Biochemist: A tyrosine on one of the target's strands stands out at this site. What surrounds it? The target is a glyoxalase family protein from Bacillaceae, and the binder is a 66-residue minibinder.

Target sequence: MYKPGFTLWYSVSDLERTLSFYTDQLGFEVDSYDKENGMASVHTNTKDCFIGFSESEQVVPSTAAAVIEVEDIDVAVKELREKGITFNGEVTTIPGYAKLITFKDPDGHNFELSQVLMVS

Starting binder: STPVENRINELVDLVAEAIAKGEFTEAARQRFIGMALEIMGLSPDNPDDAFLAEMIVDTLYDIIRR

Computed backbone of the complex, before any changes:
């Protein structure tokens, strides 16, 4: 029924600021940039999974959150802080289960990084 | 383990028990979020704190139910 992949689509207030955040800071690569129509998208680290953006004068942060699993959250957070990302506090540890931390993009769209500790 | 870790482990046990009994209702989830706020010293009036507390509970649910 469904093809592989998905796209998260966000409204943003400043398309170039957003692209800089998702490429220069988060490390994703540009998929498309339609400046004339105020649209852009980036590849994620997963094939056929994208984040797209529509420029708008009024942006309400989404109530959805993207959860991005990482291999080593302490390393990831250190590197992303060096790129200028501000996290909400420090890494939270749920012993034996996970480590997690949250952050927002420039328009307040929520993200979680997590490292699953539970071996299955 | 730290006092915070001990309290997180207590929350883990309660979430796991609720899942096992089929009692992880929305009301229970909201209570667990409230516990996470208290354990972590977070304010429910701060949107970032509220989001973190919610993600602590929901991430924990997702891992345990597997």
């Amino acid at each position: 029924m469904y093809k592989p992949g998905f796209t998260l689509w966000y409204s943003v207030s400043d398309l170039e600021r957003t692209l800089s955040f998702y490429t220069d800071q988060l490390g994703f690569e540009v998929d498309s940039y339609d400046k004339e129509n105020g649209m852009a998208s980036v590849h994620t680290n997963t094939k056929d999974c994208f984040i797209g953006f529509s420029e708008s004068e009024q942006v309400v942060p989404s109530t959805a959150a993207a959860v991005i699993e990482v291999e080593d959250i302490d390393v990831a957070v250190k590197e992303l802080r060096e790129k200028g990302i501000t996290f909400n506090g420090e890494v939270t540890t749920i012993p034996g289960y996970a480590k997690l931390i949250t952050f927002k993009d420039p328009d307040g769209h929520n993200f979680e990084l997590s490292q699953v500790l539970m071996v299955s | 383990s730290t006092p915070v870790e001990n309290r997180i482990n207590e929350l883990v046990d309660l979430v796991a028990e609720a899942i096992a009994k089929g009692e992880f209702t929305e009301a229970a989830r909201q209570r667990f979020i409230g516990m996470a706020l208290e354990i972590m010293g977070l304010s429910p009036d701060n949107p970032d704190d509220a989001f973190l507390a919610e993600m602590i509970v929901d991430t924990l649910y997702d891992i345990i139910r597997r």

Structural biologist: The structures and binding effects we discuss are all computed, not measured. That tyrosine is the target's Tyr97, surrounded by binder Val12 from helix 1 and Leu60, Ile63 and Ile64 from helix 3. Helix 3 also lies across neighboring target strands, while helix 2 contributes Met40 against target Thr92. Each variant is compared with its parent, the best design up to that point.

Biochemist: What happens with tryptophan in place of Phe51 and methionine in place of Leu52, both in binder helix 3?

Structural biologist: Predicted binding is weaker. In the parent, Phe51 rests against target Ala65, Thr102 and Asn110, while Leu52 only grazes the surface. Tryptophan may be too bulky here, but the variant cannot be placed reliably, and the two effects cannot be separated.

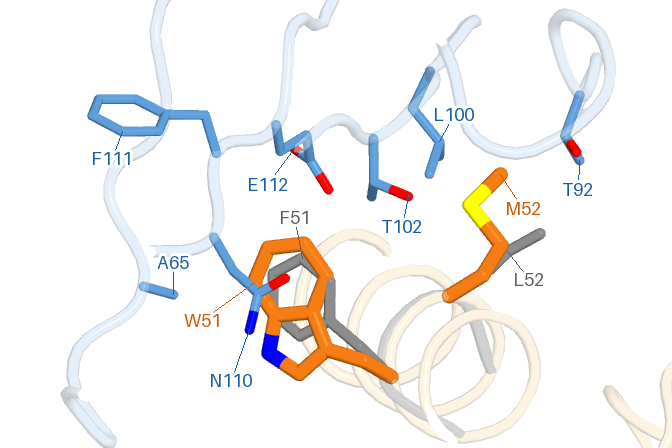
Tryptophan in place of Phe51 and methionine in place of Leu52 near target Ala65, Thr102 and Asn110, with old side chains gray, new ones orange and target residues blue. Throughout, dashed lines are the polar contacts of just the one model drawn; the discussion ignores those that don't recur across predictions.

Biochemist: And arginine in place of Asp48, with phenylalanine in place of Leu60, on the same helix?

Structural biologist: The modelled interface deteriorates sharply. The parent's Asp48 forms a salt bridge with target Lys104, and Leu60 touches target Tyr97. Charge repulsion and crowding of the tyrosine are both plausible, though there is no dependable structure to distinguish them.

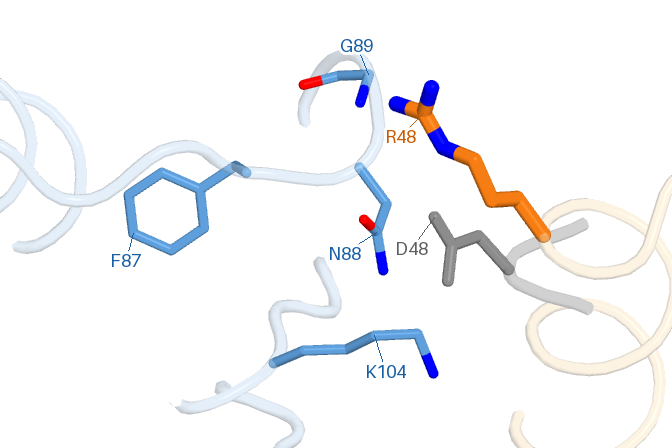
Arginine in place of Asp48, beside target Asn88 and Lys104.

Biochemist: What about glutamate in place of Phe51 and tyrosine in place of Met55?

Structural biologist: That is a far poorer predicted binder, with no trustworthy bound arrangement. Met55, a helical turn from Phe51, lies against target Thr102 and Glu112 in the parent. Trading a packed ring for a carboxylate near that acidic residue could be costly, but the new tyrosine may contribute too.

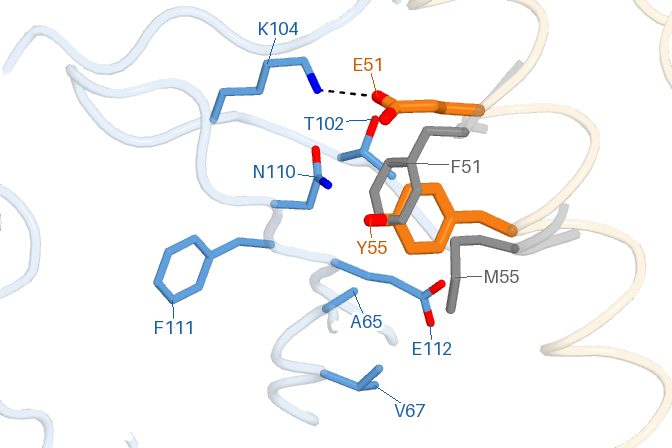
Glutamate in place of Phe51 and tyrosine in place of Met55, near target Ala65, Thr102 and Glu112.

Biochemist: How does leucine in place of Asp48 fare alone?

Structural biologist: The predicted effect is negative. Aspartate touches target Asn88 and pairs with Lys104. The variant's placement is uncertain, but leucine cannot form a salt bridge, which suggests that the charge matters.

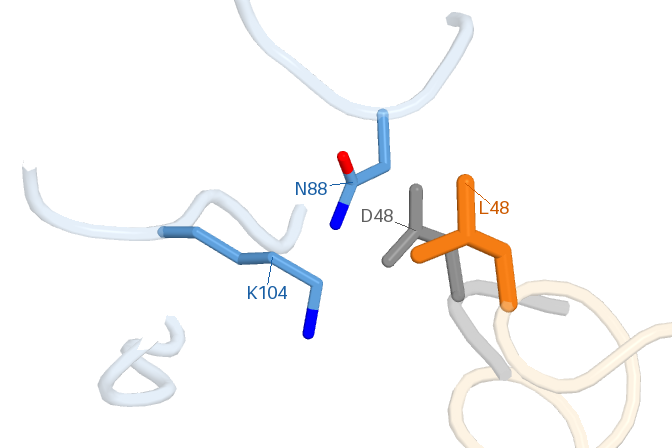
Leucine in place of Asp48, with target Asn88 and Lys104.

Biochemist: And threonine in place of Leu52?

Structural biologist: Predicted binding is about the same, so the parent stays. Leucine brushes target Thr92, Leu100 and Thr102, whereas threonine makes a hydrogen bond to Thr102. That bond may only repay the cost of taking the polar groups out of water.

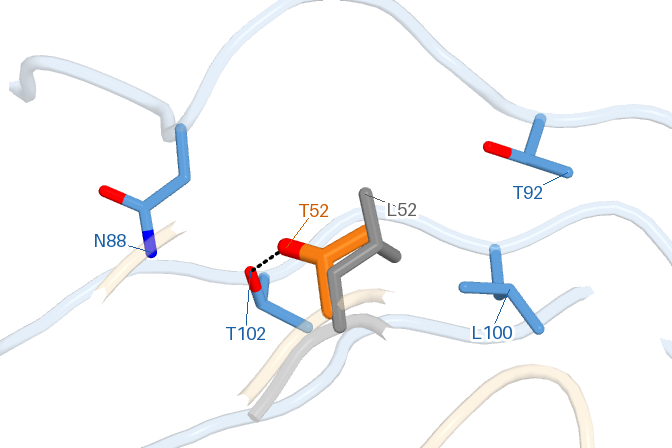
Threonine in place of Leu52, near target Thr92, Leu100 and Thr102.

Biochemist: Suppose we have glutamine in place of Glu5, in helix 1, and isoleucine in place of Leu52?

Structural biologist: The pair is computed to be unfavorable. The parent's Glu5 leans on target Pro95, and Leu52 makes little contact. Those contacts don't explain the result, and the variant's own are too uncertain to read.

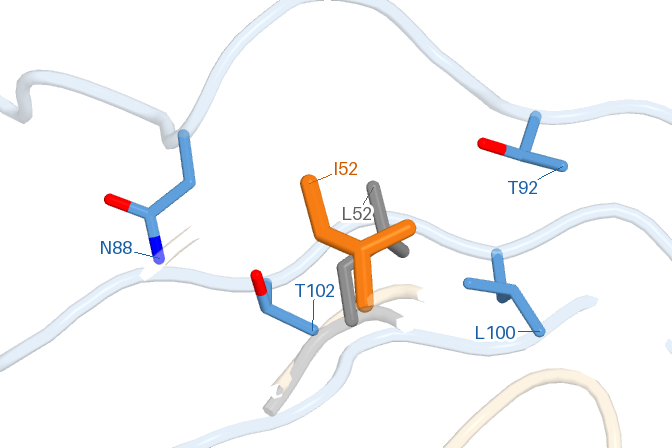
Isoleucine in place of Leu52, near target Thr92, Leu100 and Thr102.

Biochemist: What of alanine in place of Asn9, in helix 1, together with arginine in place of Met55?

Structural biologist: The modelled interface improves, and this variant becomes the parent. Arg55 forms a salt bridge with target Glu112 and lies against Ala65 and Glu112, where methionine lay against Thr102 and Glu112. Asn9 scarcely reaches target Pro95, and Ala9 has no consistent contact. Elsewhere, binder Glu5 gains target Thr93, binder Ile56 shifts from target Leu100 to Ile94, and binder Thr59 loses its hydrogen bond to Glu112. The new charge pair is an attractive explanation, but the two substitutions arrive together.

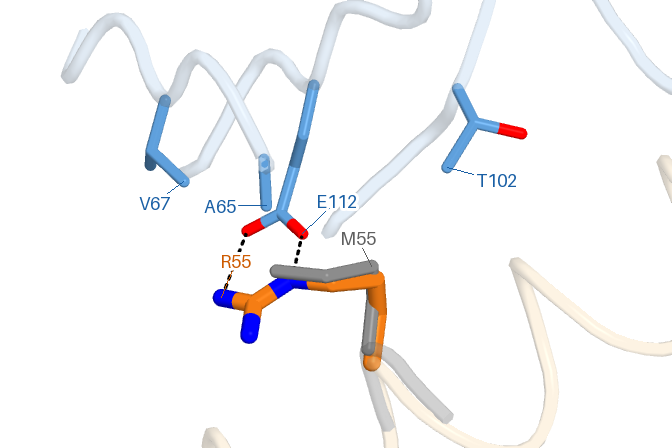
Arginine in place of Met55, among target Ala65, Val67, Thr102 and Glu112.

Biochemist: Then what does leucine in place of Arg55 do?

Structural biologist: Predicted binding is much weaker, and no reliable complex emerges. Leucine cannot keep the salt bridge to target Glu112. With only this position changing, I infer that arginine's charge, reach or both suit the site much better than a shorter, branched hydrocarbon.

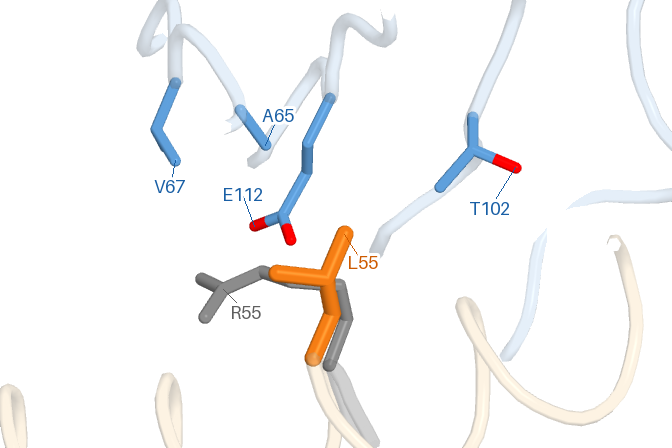
Leucine in place of Arg55, near target Ala65 and Glu112.

Biochemist: How about methionine in place of Phe51?

Structural biologist: It is a poorer predicted binder. Methionine still meets target Ala65 and Asn110 but loses Thr102. The flat, rigid ring probably covers this patch more fully than a flexible chain, even though both are hydrophobic.

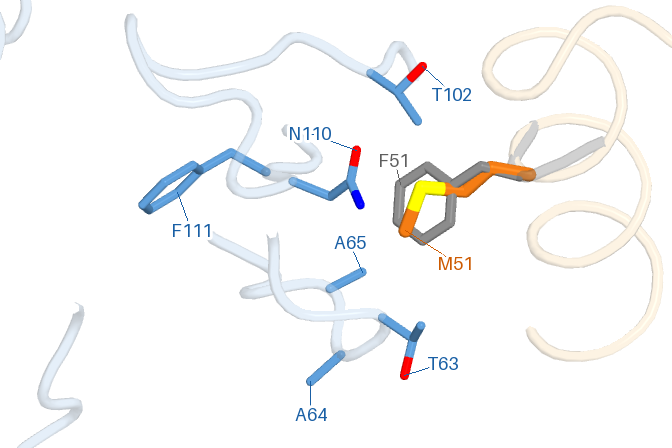
Methionine in place of Phe51, with target Ala65, Thr102 and Asn110.

Biochemist: And alanine in place of Ile63, toward the end of helix 3?

Structural biologist: The predicted effect is roughly neutral, and isoleucine is retained. Both side chains touch target Tyr97 and Met118, so the extra bulk seems to add little.

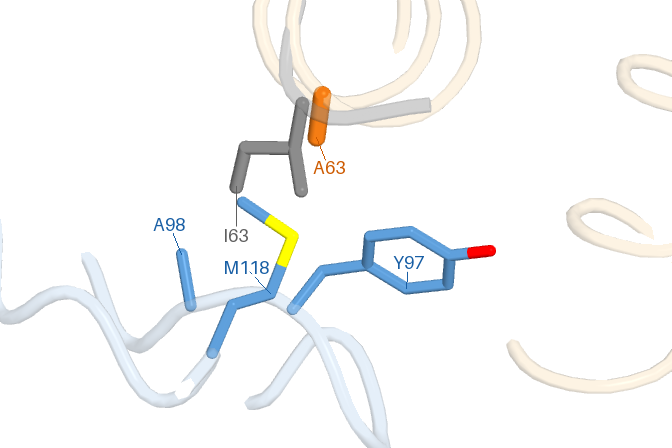
Alanine in place of Ile63, beside target Tyr97 and Met118.

Biochemist: What happens with glycine in place of Val12, in helix 1?

Structural biologist: Predicted binding is far stronger, making this the new parent. Valine's side chain presses against target Tyr97, whereas glycine makes a backbone hydrogen bond to it. Binder Asp13 also gains hydrogen bonding to Tyr97, including through backbone, and Ala9 now meets target Pro95. Some packing goes: binder Ile8 leaves Pro95, Ile56 leaves target Ile94, and Thr59 leaves target Leu100. Glycine usually destabilizes a helix, but here removing the side chain appears to let the tyrosine approach the main chain.

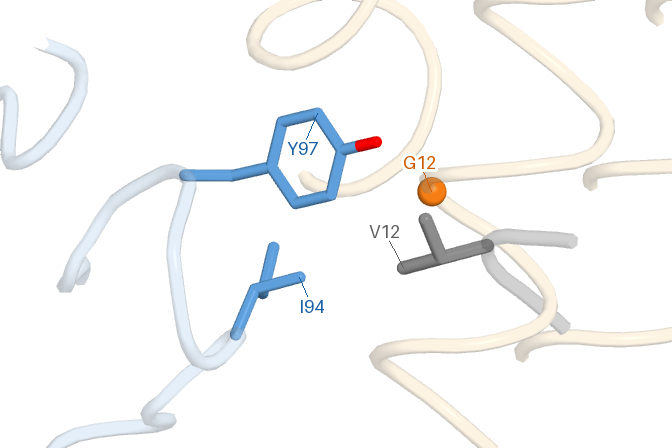
Glycine in place of Val12, near target Ile94 and Tyr97.

Biochemist: On that parent, what does alanine in place of Asp48 give?

Structural biologist: The modelled interface deteriorates. Aspartate here has a backbone hydrogen bond with target Asn88 as well as its salt bridge to Lys104. Alanine, small and uncharged, holds no lasting contact with the target.

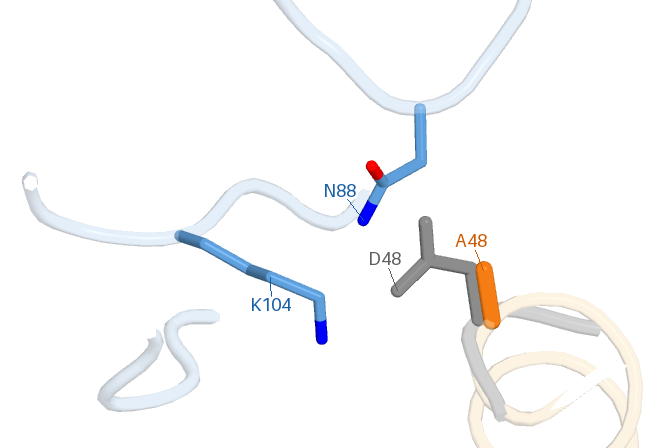
Alanine in place of Asp48, with target Asn88 and Lys104.

Biochemist: And lysine in place of Asp48?

Structural biologist: That is also computed to be unfavorable. Lysine rests against target Asn88 but loses both the hydrogen bond and the salt bridge, although binder Thr59 regains target Leu100. Leucine, alanine and lysine all lack a negative charge to offer target Lys104, which is the simplest reading of their results.

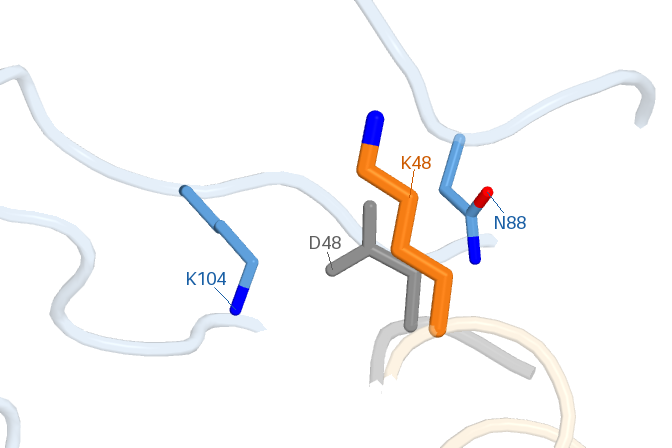
Lysine in place of Asp48, beside target Asn88 and Lys104.

Biochemist: What about threonine in place of Asp13, in helix 1, with tryptophan in place of Ile64, in helix 3?

Structural biologist: The predicted effect is strongly negative. In the parent, Asp13 hydrogen bonds to target Tyr97, and Ile64 sits against Tyr97 and Met118. Either altered hydrogen bonding or an oversized ring could disturb the tyrosine's surroundings, but the bound geometry is unresolved, and neither substitution can be singled out.

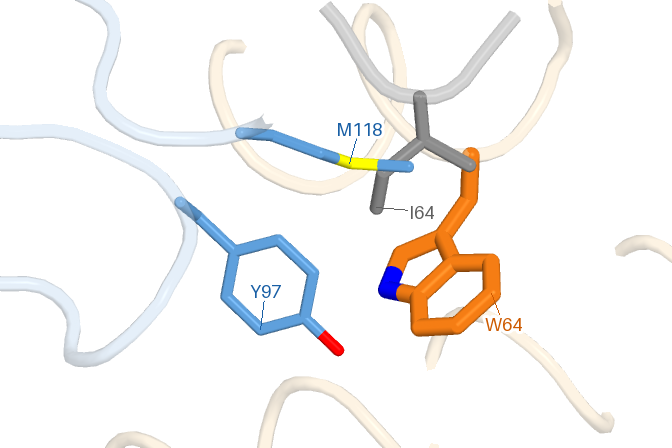
Tryptophan in place of Ile64, near target Tyr97 and Met118.

Biochemist: How does arginine in place of Leu52 compare?

Structural biologist: Predicted binding is essentially unchanged, so leucine stays. Where leucine only skims the target, arginine lies along Asn88 and hydrogen bonds to its backbone. Binder Asp48 meanwhile loses its own hydrogen bond with Asn88, so one interaction may simply replace another.

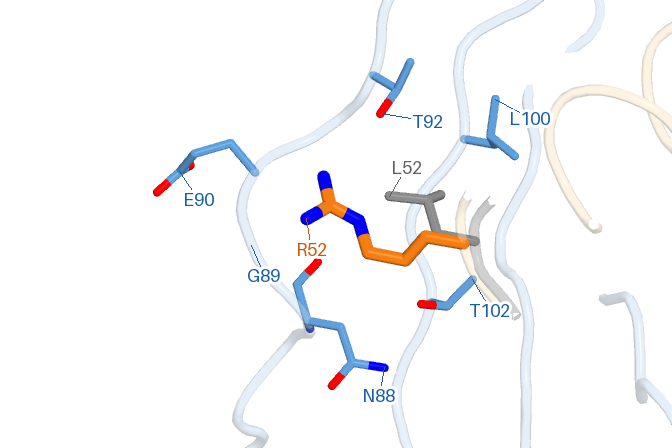
Arginine in place of Leu52, near target Asn88, Thr92 and Thr102.

Biochemist: And leucine in place of Ile8, in helix 1?

Structural biologist: This is a better predicted binder, and the substitution is kept. Both residues nestle against target Ile94, so the contacts don't explain the gain. Leucine's different branching or greater preference for helices might help.

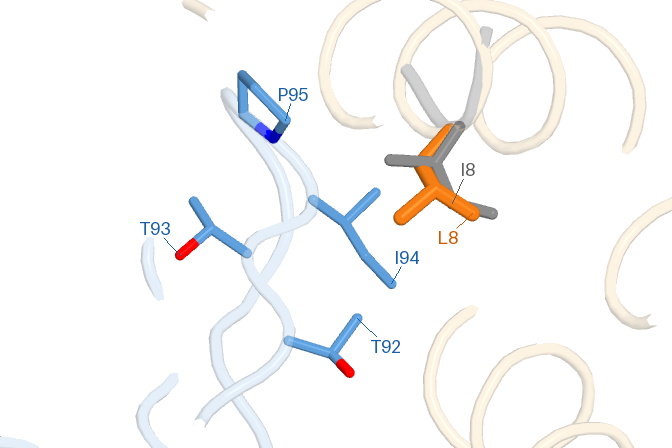
Leucine in place of Ile8, beside target Ile94 and Pro95.

Biochemist: Which design ranks best overall?

Structural biologist: That one, carrying leucine in place of Ile8, alanine in place of Asn9, glycine in place of Val12 and arginine in place of Met55. Its predicted binding is far stronger than the starting binder's, and its interface is modelled with confidence.

Its sequence: STPVENRLAELGDLVAEAIAKGEFTEAARQRFIGMALEIMGLSPDNPDDAFLAERIVDTLYDIIRR

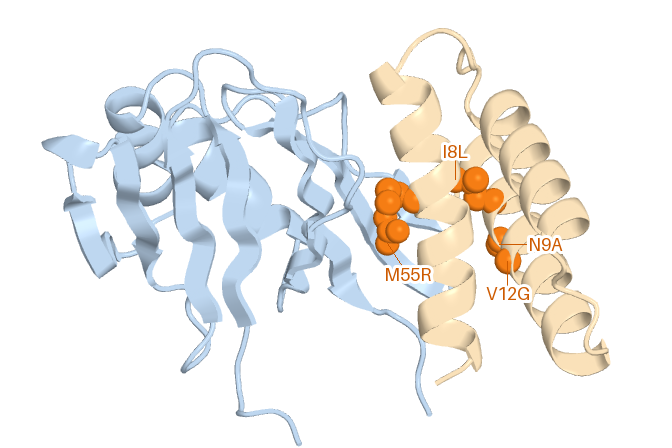
The whole final complex, with the target pale blue, the binder pale orange and side chains that differ from the start as orange spheres.

Biochemist: So what does this target want from a binder?

Structural biologist: The predictions favor room and hydrogen bonding partners for target Tyr97: glycine at binder position 12, with Asp13 beside it. Hydrophobic Leu60, Ile63 and Ile64 complete that tyrosine's surroundings, though alanine does about as well at 63. Leucine is preferred to isoleucine at position 8, against target Ile94.

Along helix 3, they favor phenylalanine at 51 over target Ala65, Thr102 and Asn110, flanked by complementary charges: aspartate at 48 for target Lys104 and arginine at 55 for target Glu112. In the final model, binder Thr59 also hydrogen bonds to Glu112, and Arg66 pairs with target Glu69, though no variant tests either position. Position 52 accepts threonine or arginine without a predicted gain.

The changes to avoid are removing the negative charge at 48, using methionine at 51 or leucine at 55, and restoring valine at 12. Larger aromatic residues at 51, 55, 60 and 64 also look unpromising, but that evidence comes only from paired substitutions.